Target, the zinc-dependent sulfurtransferase SufU: MSDLNQLYSEVIMEHYENSPHRRELKDATHKERGHNPLCGDDITIYLKMNGDIIEDASFTGHGCAISQASTSMMIDLIKGKDKKEALRLVQEFIDMIHKKDVNLDELGDAQVLHGVSDFPARVKCALLAWKTLQEIL

Starting design, a 90-residue minibinder: DKVKKKLEKYGGKDLVYALGILEQLKKEYDEAESYEDKLKLLKQMIKLVKIMKKIANKDKKKYKRPRKVLDKVLKEFKEEKKEVEKILNQ

Predicted starting complex, target first:
Amino acid sequence: MSDLNQLYSEVIMEHYENSPHRRELKDATHKERGHNPLCGDDITIYLKMNGDIIEDASFTGHGCAISQASTSMMIDLIKGKDKKEALRLVQEFIDMIHKKDVNLDELGDAQVLHGVSDFPARVKCALLAWKTLQEIL
Amino acid sequence: DKVKKKLEKYGGKDLVYALGILEQLKKEYDEAESYEDKLKLLKQMIKLVKIMKKIANKDKKKYKRPRKVLDKVLKEFKEEKKEVEKILNQ
């Protein structure tokens, strides 16, 4: 009987390889670099804010498959949301990674990363973009 | 029953939501004591994978990699269904 973990892995790899959000945002109103020197992840997040609304978002940089996919999933989730709702969802994701009870279906594709909590070395990779967004907002 | 209720409420939502339901069905399938119950669950699992394939096909660029695995999973579930049906007919 098939192991469904491969489906989770392929969702991650799709975000890593084919993110539509991997682009510079020339009309960005906010820009923040997230860097993890231990694993070399280096991601810049761009936001176009209209008041409190995240009108557009993107990222550039380098990193492992987990950090890149997590960034792509975060942007899918927060585009079009206001600052307060985006920060709430960021906290839900952080809580999921720290093994707290959260509403997984609010996290969209990012819920596939719930298993990362079993691998301490990957936890920082998964959180990098979300913590960087907290610095912007 | 709870799984059936969730499946009936699922109406073209995202692929990962459907994957969560599929994992729950698979857990119930593994825990089922009778082959009659296993067959009922497997039919639901097959139906859900077909829905997941439809979701993945609506955005072929976003879900290209998962779509290939869904084809494999569907084939394997159909083969398992045949084996369970053979046992029930013995």

The site combined the target's N-terminal stretch, M1 to E17, with D76 and a patch from D105 to V112. It offered hydrophobic side chains (L4, L7, Y8, V11) alongside many acidic ones (E10, E14, E17, D109). The binder met it mainly with helix 2, helix 4 and the loop before each. All structures and binding effects described here were predicted by computation, not measured.

## Mutant 1: positions 16 and 62

V16->L with K62->Q was likely a setback for predicted binding, and neither edit was kept. Binder V16, in helix 2, had nestled against target V11, D109, Q111 and V112, while loop residue K62 formed salt bridges with target D76 and D109. The mutant could not be placed reliably on the target. Leucine may have fitted poorly in valine's space, but the lost charge could also have mattered.

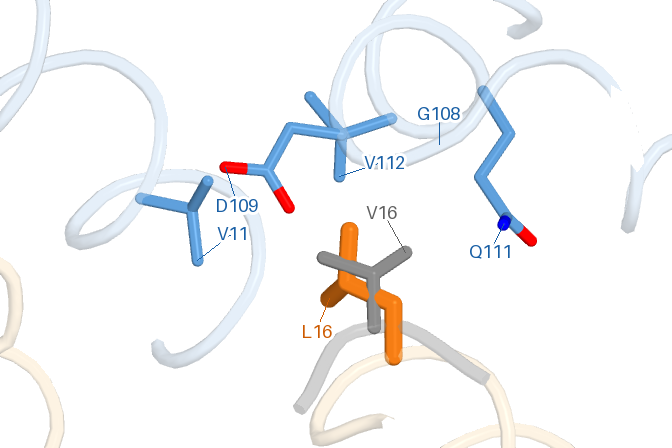
V16->L near target V11, D109, Q111 and V112, with the old side chain gray, the new one orange and target residues blue. The close-ups each come from a single predicted structure, whose polar contacts are dashed; the text counts only contacts that most of the models share.

## Mutant 2: positions 19 and 23

L19->I with E23->L gave a much stronger predicted binder, which became the working design. In helix 2, I19 retained leucine's contacts with target L7 and Y8. L23 lay against target L4 and Y8, giving up glutamate's hydrogen bond to Y8, and binder F77 now reached target L4. Removing an acid from this hydrophobic patch plausibly helped, as might isoleucine's shape.

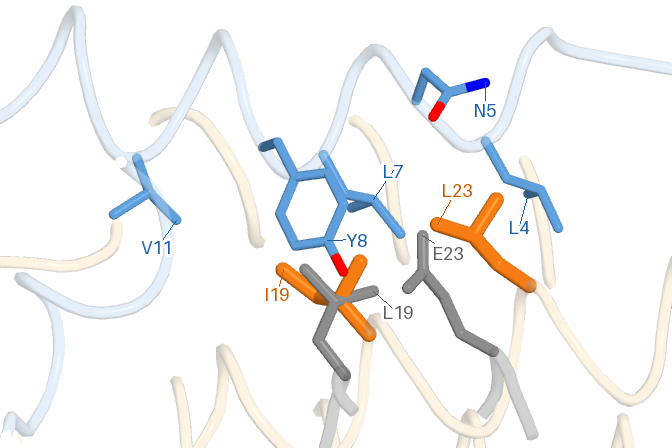
L19->I and E23->L beside target L4, L7 and Y8.

## Mutant 3: positions 14 and 69

Relative to the working design, D14->S with V69->Y seemed to favor complex formation in the prediction, and both edits were carried forward. Loop residue S14 preserved a hydrogen bond to target Q111 without putting a negative charge near target D109. In helix 4, Y69 kept valine's contacts with target Q6, L7 and E10, reached S2 and hydrogen-bonded to the backbone of D3. Less repulsion and wider coverage could each have contributed.

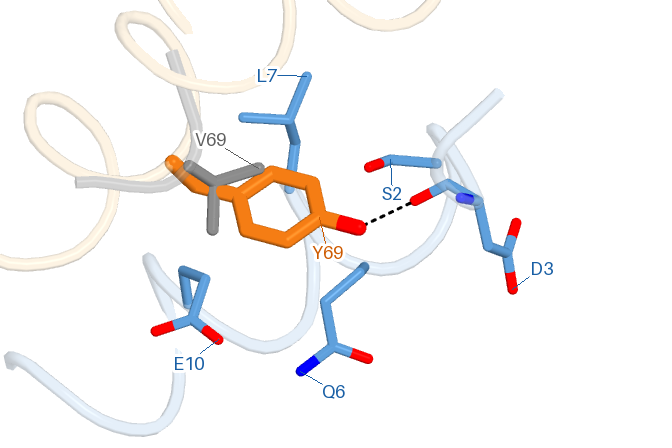
V69->Y among target S2, D3, Q6, L7 and E10.

## Mutant 4: positions 19 and 79

I19->L with E79->D was likely a step back for predicted binding and was discarded. Either residue at binder position 19 touched target L7 and Y8, and position 79, in helix 4, had no lasting target contact. Binder Y69 lost target S2, though small gains appeared elsewhere. The contacts did not settle the cause: isoleucine may have fitted better, or aspartate may have weakened the helix.

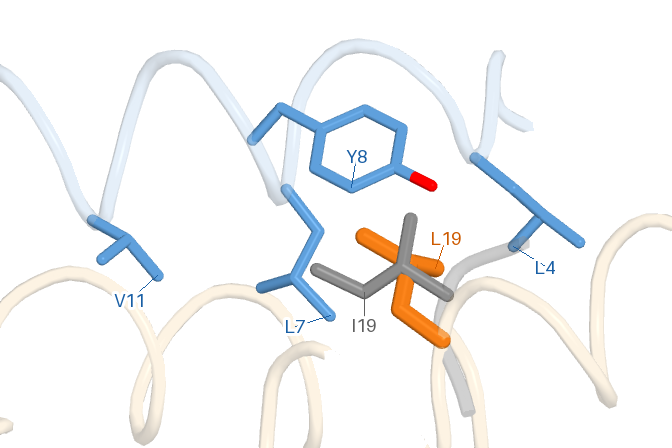
I19->L beside target L4, L7, Y8 and V11.

## Mutant 5: positions 14 and 80

S14->K with E80->Y made a far weaker predicted binder, so the working design stood. Binder S14 had hydrogen-bonded to target Q111, and E80, in helix 4, had rested against target M1. No dependable model of the complex emerged. Both replacements were larger, so crowding at either end of the site was possible.

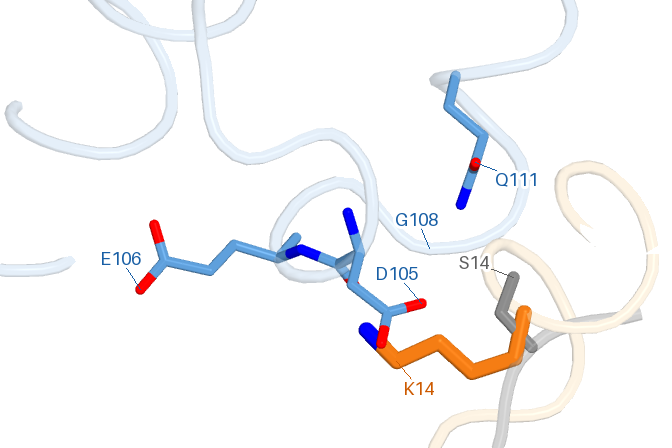
S14->K near target D105, G108 and Q111, with the mutant laid onto the earlier design's pose.

## Mutant 6: positions 23 and 41

L23->K with L41->A seemed to leave predicted complex formation about unchanged and was not adopted. Binder K23 still lay along target L4 and Y8, and it hydrogen-bonded to target N5. Position 41, in helix 3, made no consistent target contact. Lysine's long carbon chain apparently stood in for leucine, suggesting that position 23 did not need a purely hydrophobic residue.

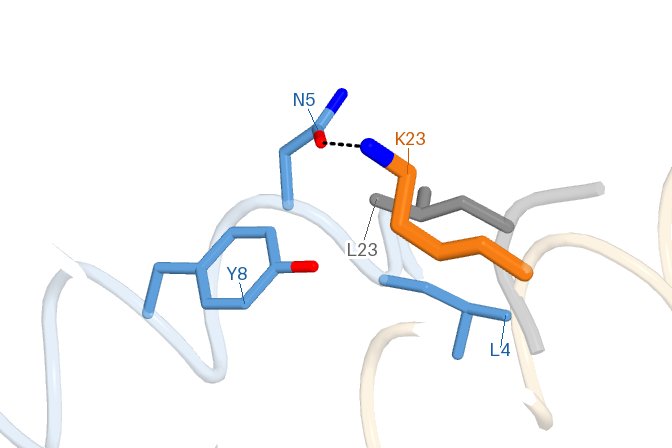
L23->K beside target L4, N5 and Y8.

## Mutant 7: positions 22 and 69

L22->Y with Y69->L was likely a major setback for predicted binding, and both were dropped. Binder Y22, in helix 2, still touched target L4. L69 contacted target L4, Q6 and L7 but lost S2, E10 and the hydrogen bond to D3. Binder L23 and K26 also lost target L4, and K64 its backbone hydrogen bond to target E14. Added bulk at 22, shorter reach at 69 or both may have unsettled the fit.

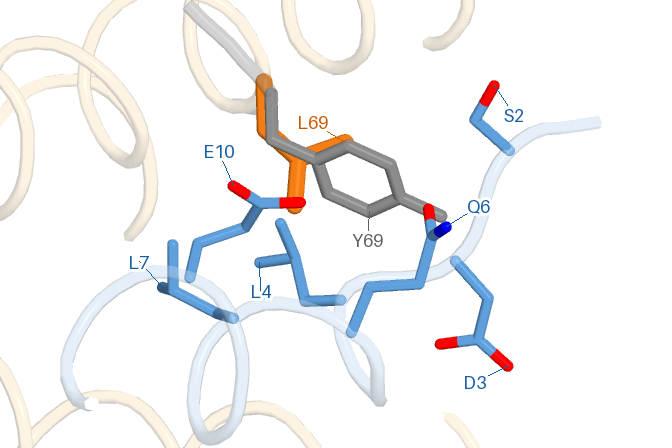
Y69->L among target S2, D3, L4, Q6, L7 and E10.

## Mutant 8: positions 16 and 66

V16->G with P66->N produced a much weaker predicted binder and was set aside. Binder G16 made a backbone hydrogen bond to target D109 but had no side chain to fill the space among target V11, Q111 and V112. N66, early in helix 4, kept proline's contacts with target E10 and V11 and hydrogen-bonded to the backbone of L7. The new bonds probably could not repay the lost hydrophobic contact and backbone rigidity.

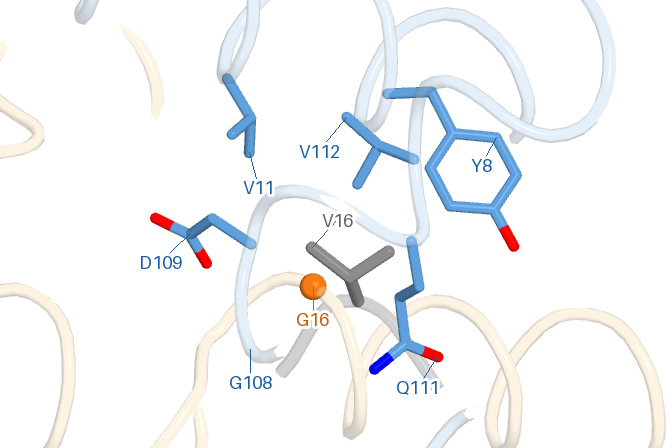
V16->G near target V11, D109, Q111 and V112.

## Mutant 9: positions 62 and 80

K62->V with E80->L appeared to favor complex formation in the prediction, and this mutant became the working design. Binder V62 gave up the salt bridges to target D76 and D109 and only grazed target E14, so those bridges were evidently dispensable. L80 gave target M1 a hydrophobic partner in place of an acid. Binder S14 traded its bond to target Q111 for contact with G108, while L15 gained target V11 and a backbone hydrogen bond to D109. The benefit could have come from either region.

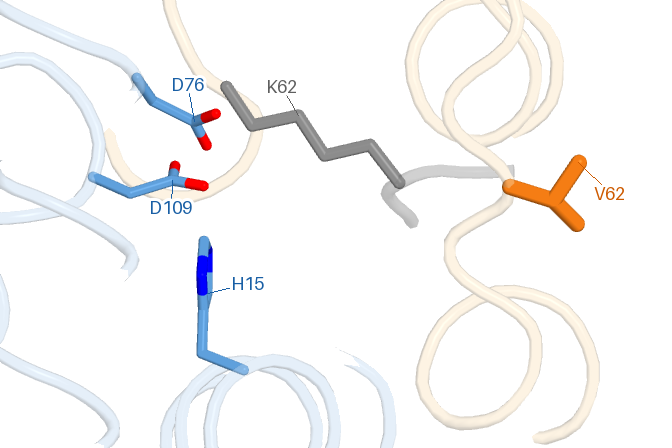
K62->V near target H15, D76 and D109.

## Mutant 10: positions 77 and 80

F77->M with L80->M was likely a wash for predicted binding, and the working design stayed. In helix 4, M77 touched target M1 and L4, and M80 touched target M1, just as their predecessors had. This end of the site seemed to accept flexible hydrophobic side chains, with no need for a ring at 77.

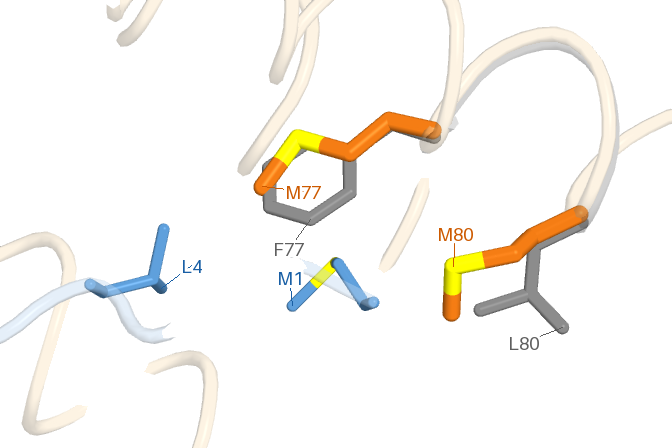
F77->M and L80->M against target M1 and L4.

## Mutant 11: positions 16 and 19

V16->I with I19->A gave a far weaker predicted binder and was not retained. Binder I16 held target Y8, Q111 and V112 but lost V11 and D109. A19 touched only target L4, leaving L7 and Y8. Binder S14 and L15 also lost contacts with target G108, V11 and D109. Enlarging one side chain while shrinking its neighbor probably disturbed how helix 2 sat.

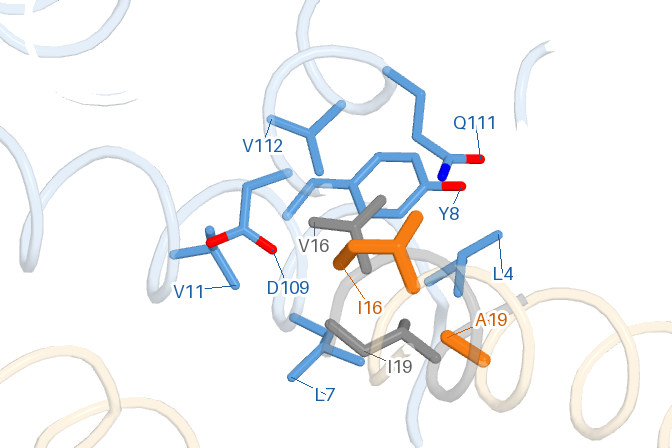
V16->I and I19->A near target L7, Y8, V11, D109, Q111 and V112.

## Mutant 12: positions 65 and 70

R65->K with L70->M seemed to strongly disfavor complex formation in the prediction, and neither was kept. Binder R65, early in helix 4, had formed salt bridges with target E10 and E17 while lying across M13 and E14. Lysine kept the E17 bridge but lost E10. M70 touched target L7 as leucine had. Arginine's broad charged group may have spanned the two acids in a way lysine could not.

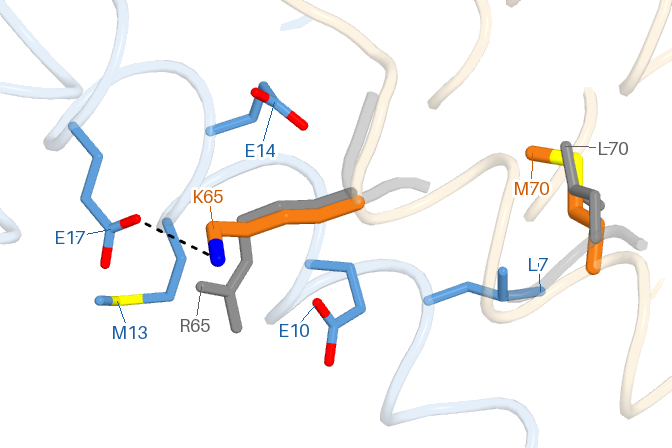
R65->K and L70->M beside target L7, E10, M13, E14 and E17.

## Mutant 13: positions 63 and 72

Y63->W with K72->H was likely a loss for predicted binding and was passed over. Binder loop residue W63 touched target E14 and added H15, but lost tyrosine's hydrogen bond to target D109. In helix 4, H72 hydrogen-bonded to target S2, which lysine had only brushed. The tyrosine hydroxyl may have been worth more than these gains.

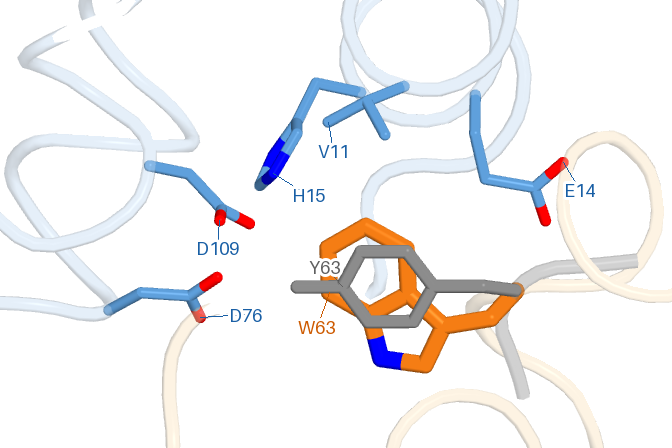
Y63->W near target E14, H15 and D109.

## Mutant 14: positions 15 and 61

L15->A with K61->E made a much weaker predicted binder, leaving the working design in place. Binder A15, in helix 2, lost target V11, and the backbone hydrogen bonds from positions 15 and 16 to target D109 both disappeared. Loop residue E61 lost the salt bridge to target D76 and brought an acid near target E14. Lost hydrophobic support and charge repulsion were both plausible causes.

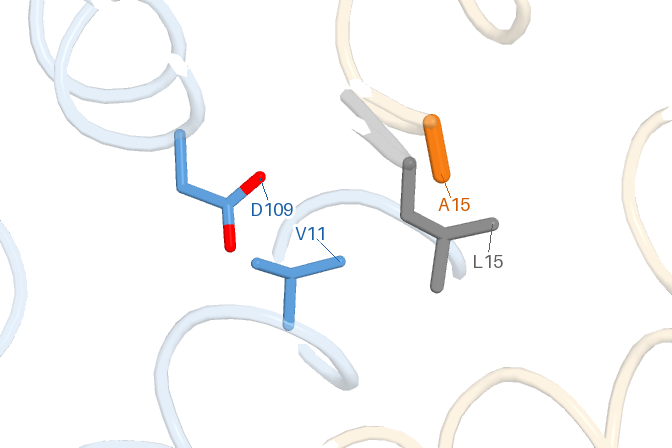
L15->A near target V11 and D109.

## Mutant 15: positions 65 and 70

R65->F with L70->P appeared to sharply disfavor predicted complex formation and was discarded. The mutant's position on the target was too uncertain to read contacts from. Phenylalanine could not supply binder R65's salt bridges to target E10 and E17. Proline, replacing a leucine that touched target L7, would be expected to distort helix 4. Either might have sufficed.

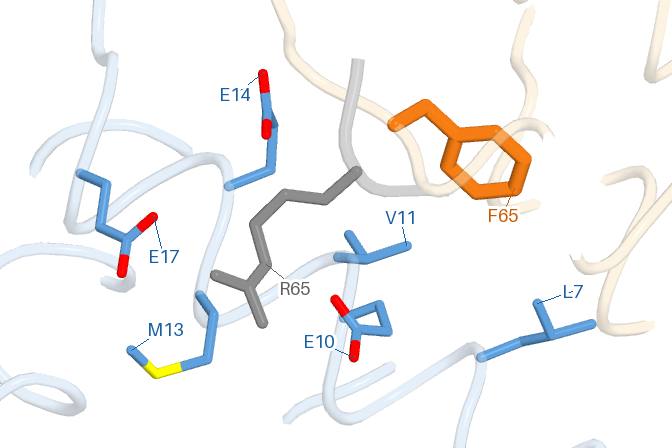
R65->F near target E10, M13, E14 and E17.

## Mutant 16: positions 63 and 65

Y63->K with R65->K was likely a large setback for predicted binding, and both edits were dropped. No trustworthy bound arrangement was obtained. The edits removed the binder tyrosine that engaged target E14 and D109 and the arginine that bridged target E10 and E17. Positive charge alone apparently did not satisfy this acidic surface.

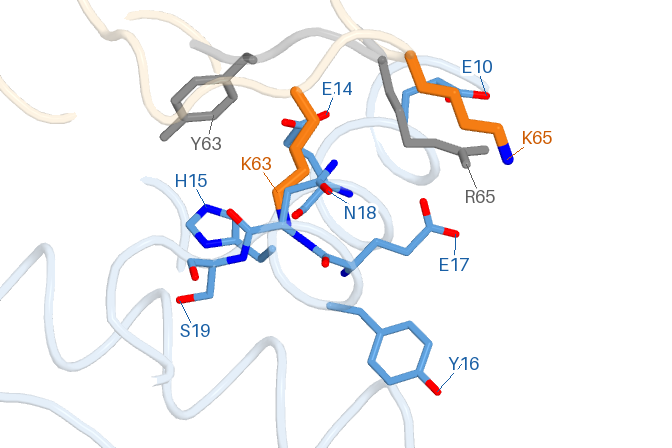
R65->K and Y63->K near target E10, E14, H15 and E17, with the mutant laid onto the earlier design's pose.

## Mutant 17: positions 19 and 61

I19->V with K61->W gave an about equally effective predicted binder and was not carried forward. Binder V19, branched near the backbone like isoleucine, still touched target L7 and Y8. W61 exchanged the salt bridge to target D76 for a hydrogen bond to E14 and contact with E14, H15 and N18 through P20. Both edits may have been neutral, or one may have offset the other.

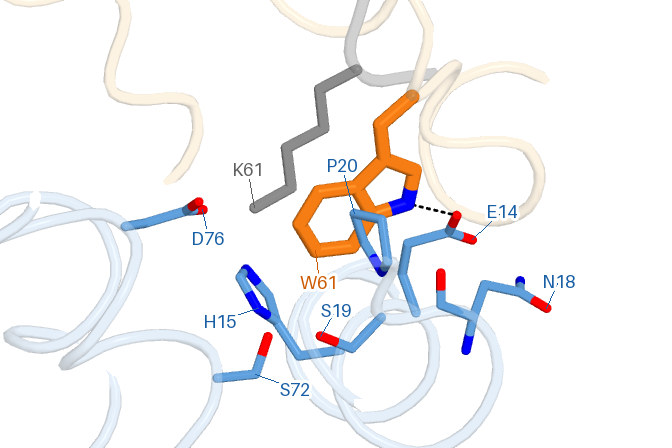
K61->W near target E14, H15, N18, S19, P20 and D76.

## Mutant 18: positions 65 and 72

R65->K with K72->S seemed to strongly disfavor complex formation in the prediction and was not kept. Binder K65 touched target E10 but formed a salt bridge only with E17, and both K65 and P66 lost side-chain contact with target E14. S72, like lysine, just skimmed target S2. Although R65->K was never tested alone, similar outcomes with different partner edits pointed to the loss of arginine.

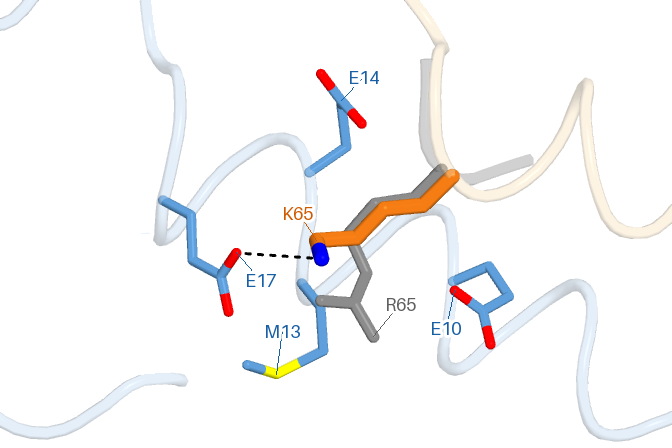
R65->K beside target E10, M13, E14 and E17.

## The resulting design

The best design overall was mutant 9, carrying D14->S, L19->I, E23->L, K62->V, V69->Y and E80->L. It was predicted to bind far better than the start, with a confidently modelled interface.

Final sequence: DKVKKKLEKYGGKSLVYAIGILLQLKKEYDEAESYEDKLKLLKQMIKLVKIMKKIANKDKKVYKRPRKYLDKVLKEFKELKKEVEKILNQ

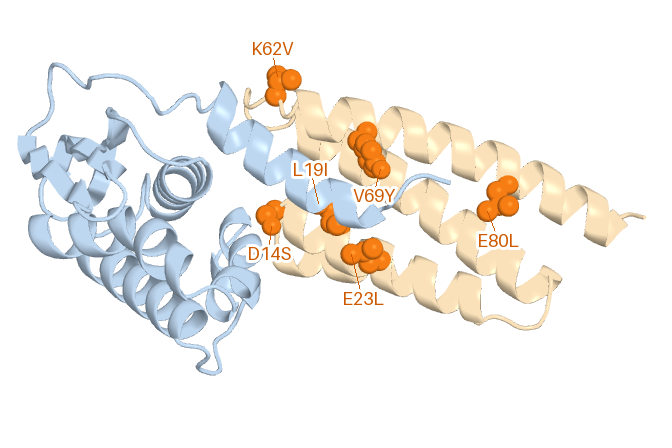
The whole final complex, with the target pale blue, the binder pale orange and side chains that differ from the start as orange spheres.

## What the target wanted

Because the edits came in pairs, preferences at single positions remained inferences. The predictions favored closely fitted hydrophobic residues on binder helix 2: L15 against target V11, V16 among target V11, Q111 and V112, isoleucine or perhaps valine at 19 against target L7 and Y8, and L22 against target L4. Position 23 accepted leucine or lysine. On helix 4, they favored Y69 reaching along target S2 to E10, and hydrophobic residues at 77 and 80 over target M1, where methionine also served.

At the target's acids, the predictions favored particular binder groups over charge alone: R65 spanning target E10 and E17, the hydroxyl of Y63 and the backbone of positions 15 and 16 bonding to target D109, and a small, neutral S14 beside them. A lysine at 62 was unnecessary.

The models argued against binder acids at 14, 23, 61 and 80, resizing V16, cutting 15 or 19 down to alanine, proline in the middle of helix 4 and, most consistently, replacing R65, even with lysine.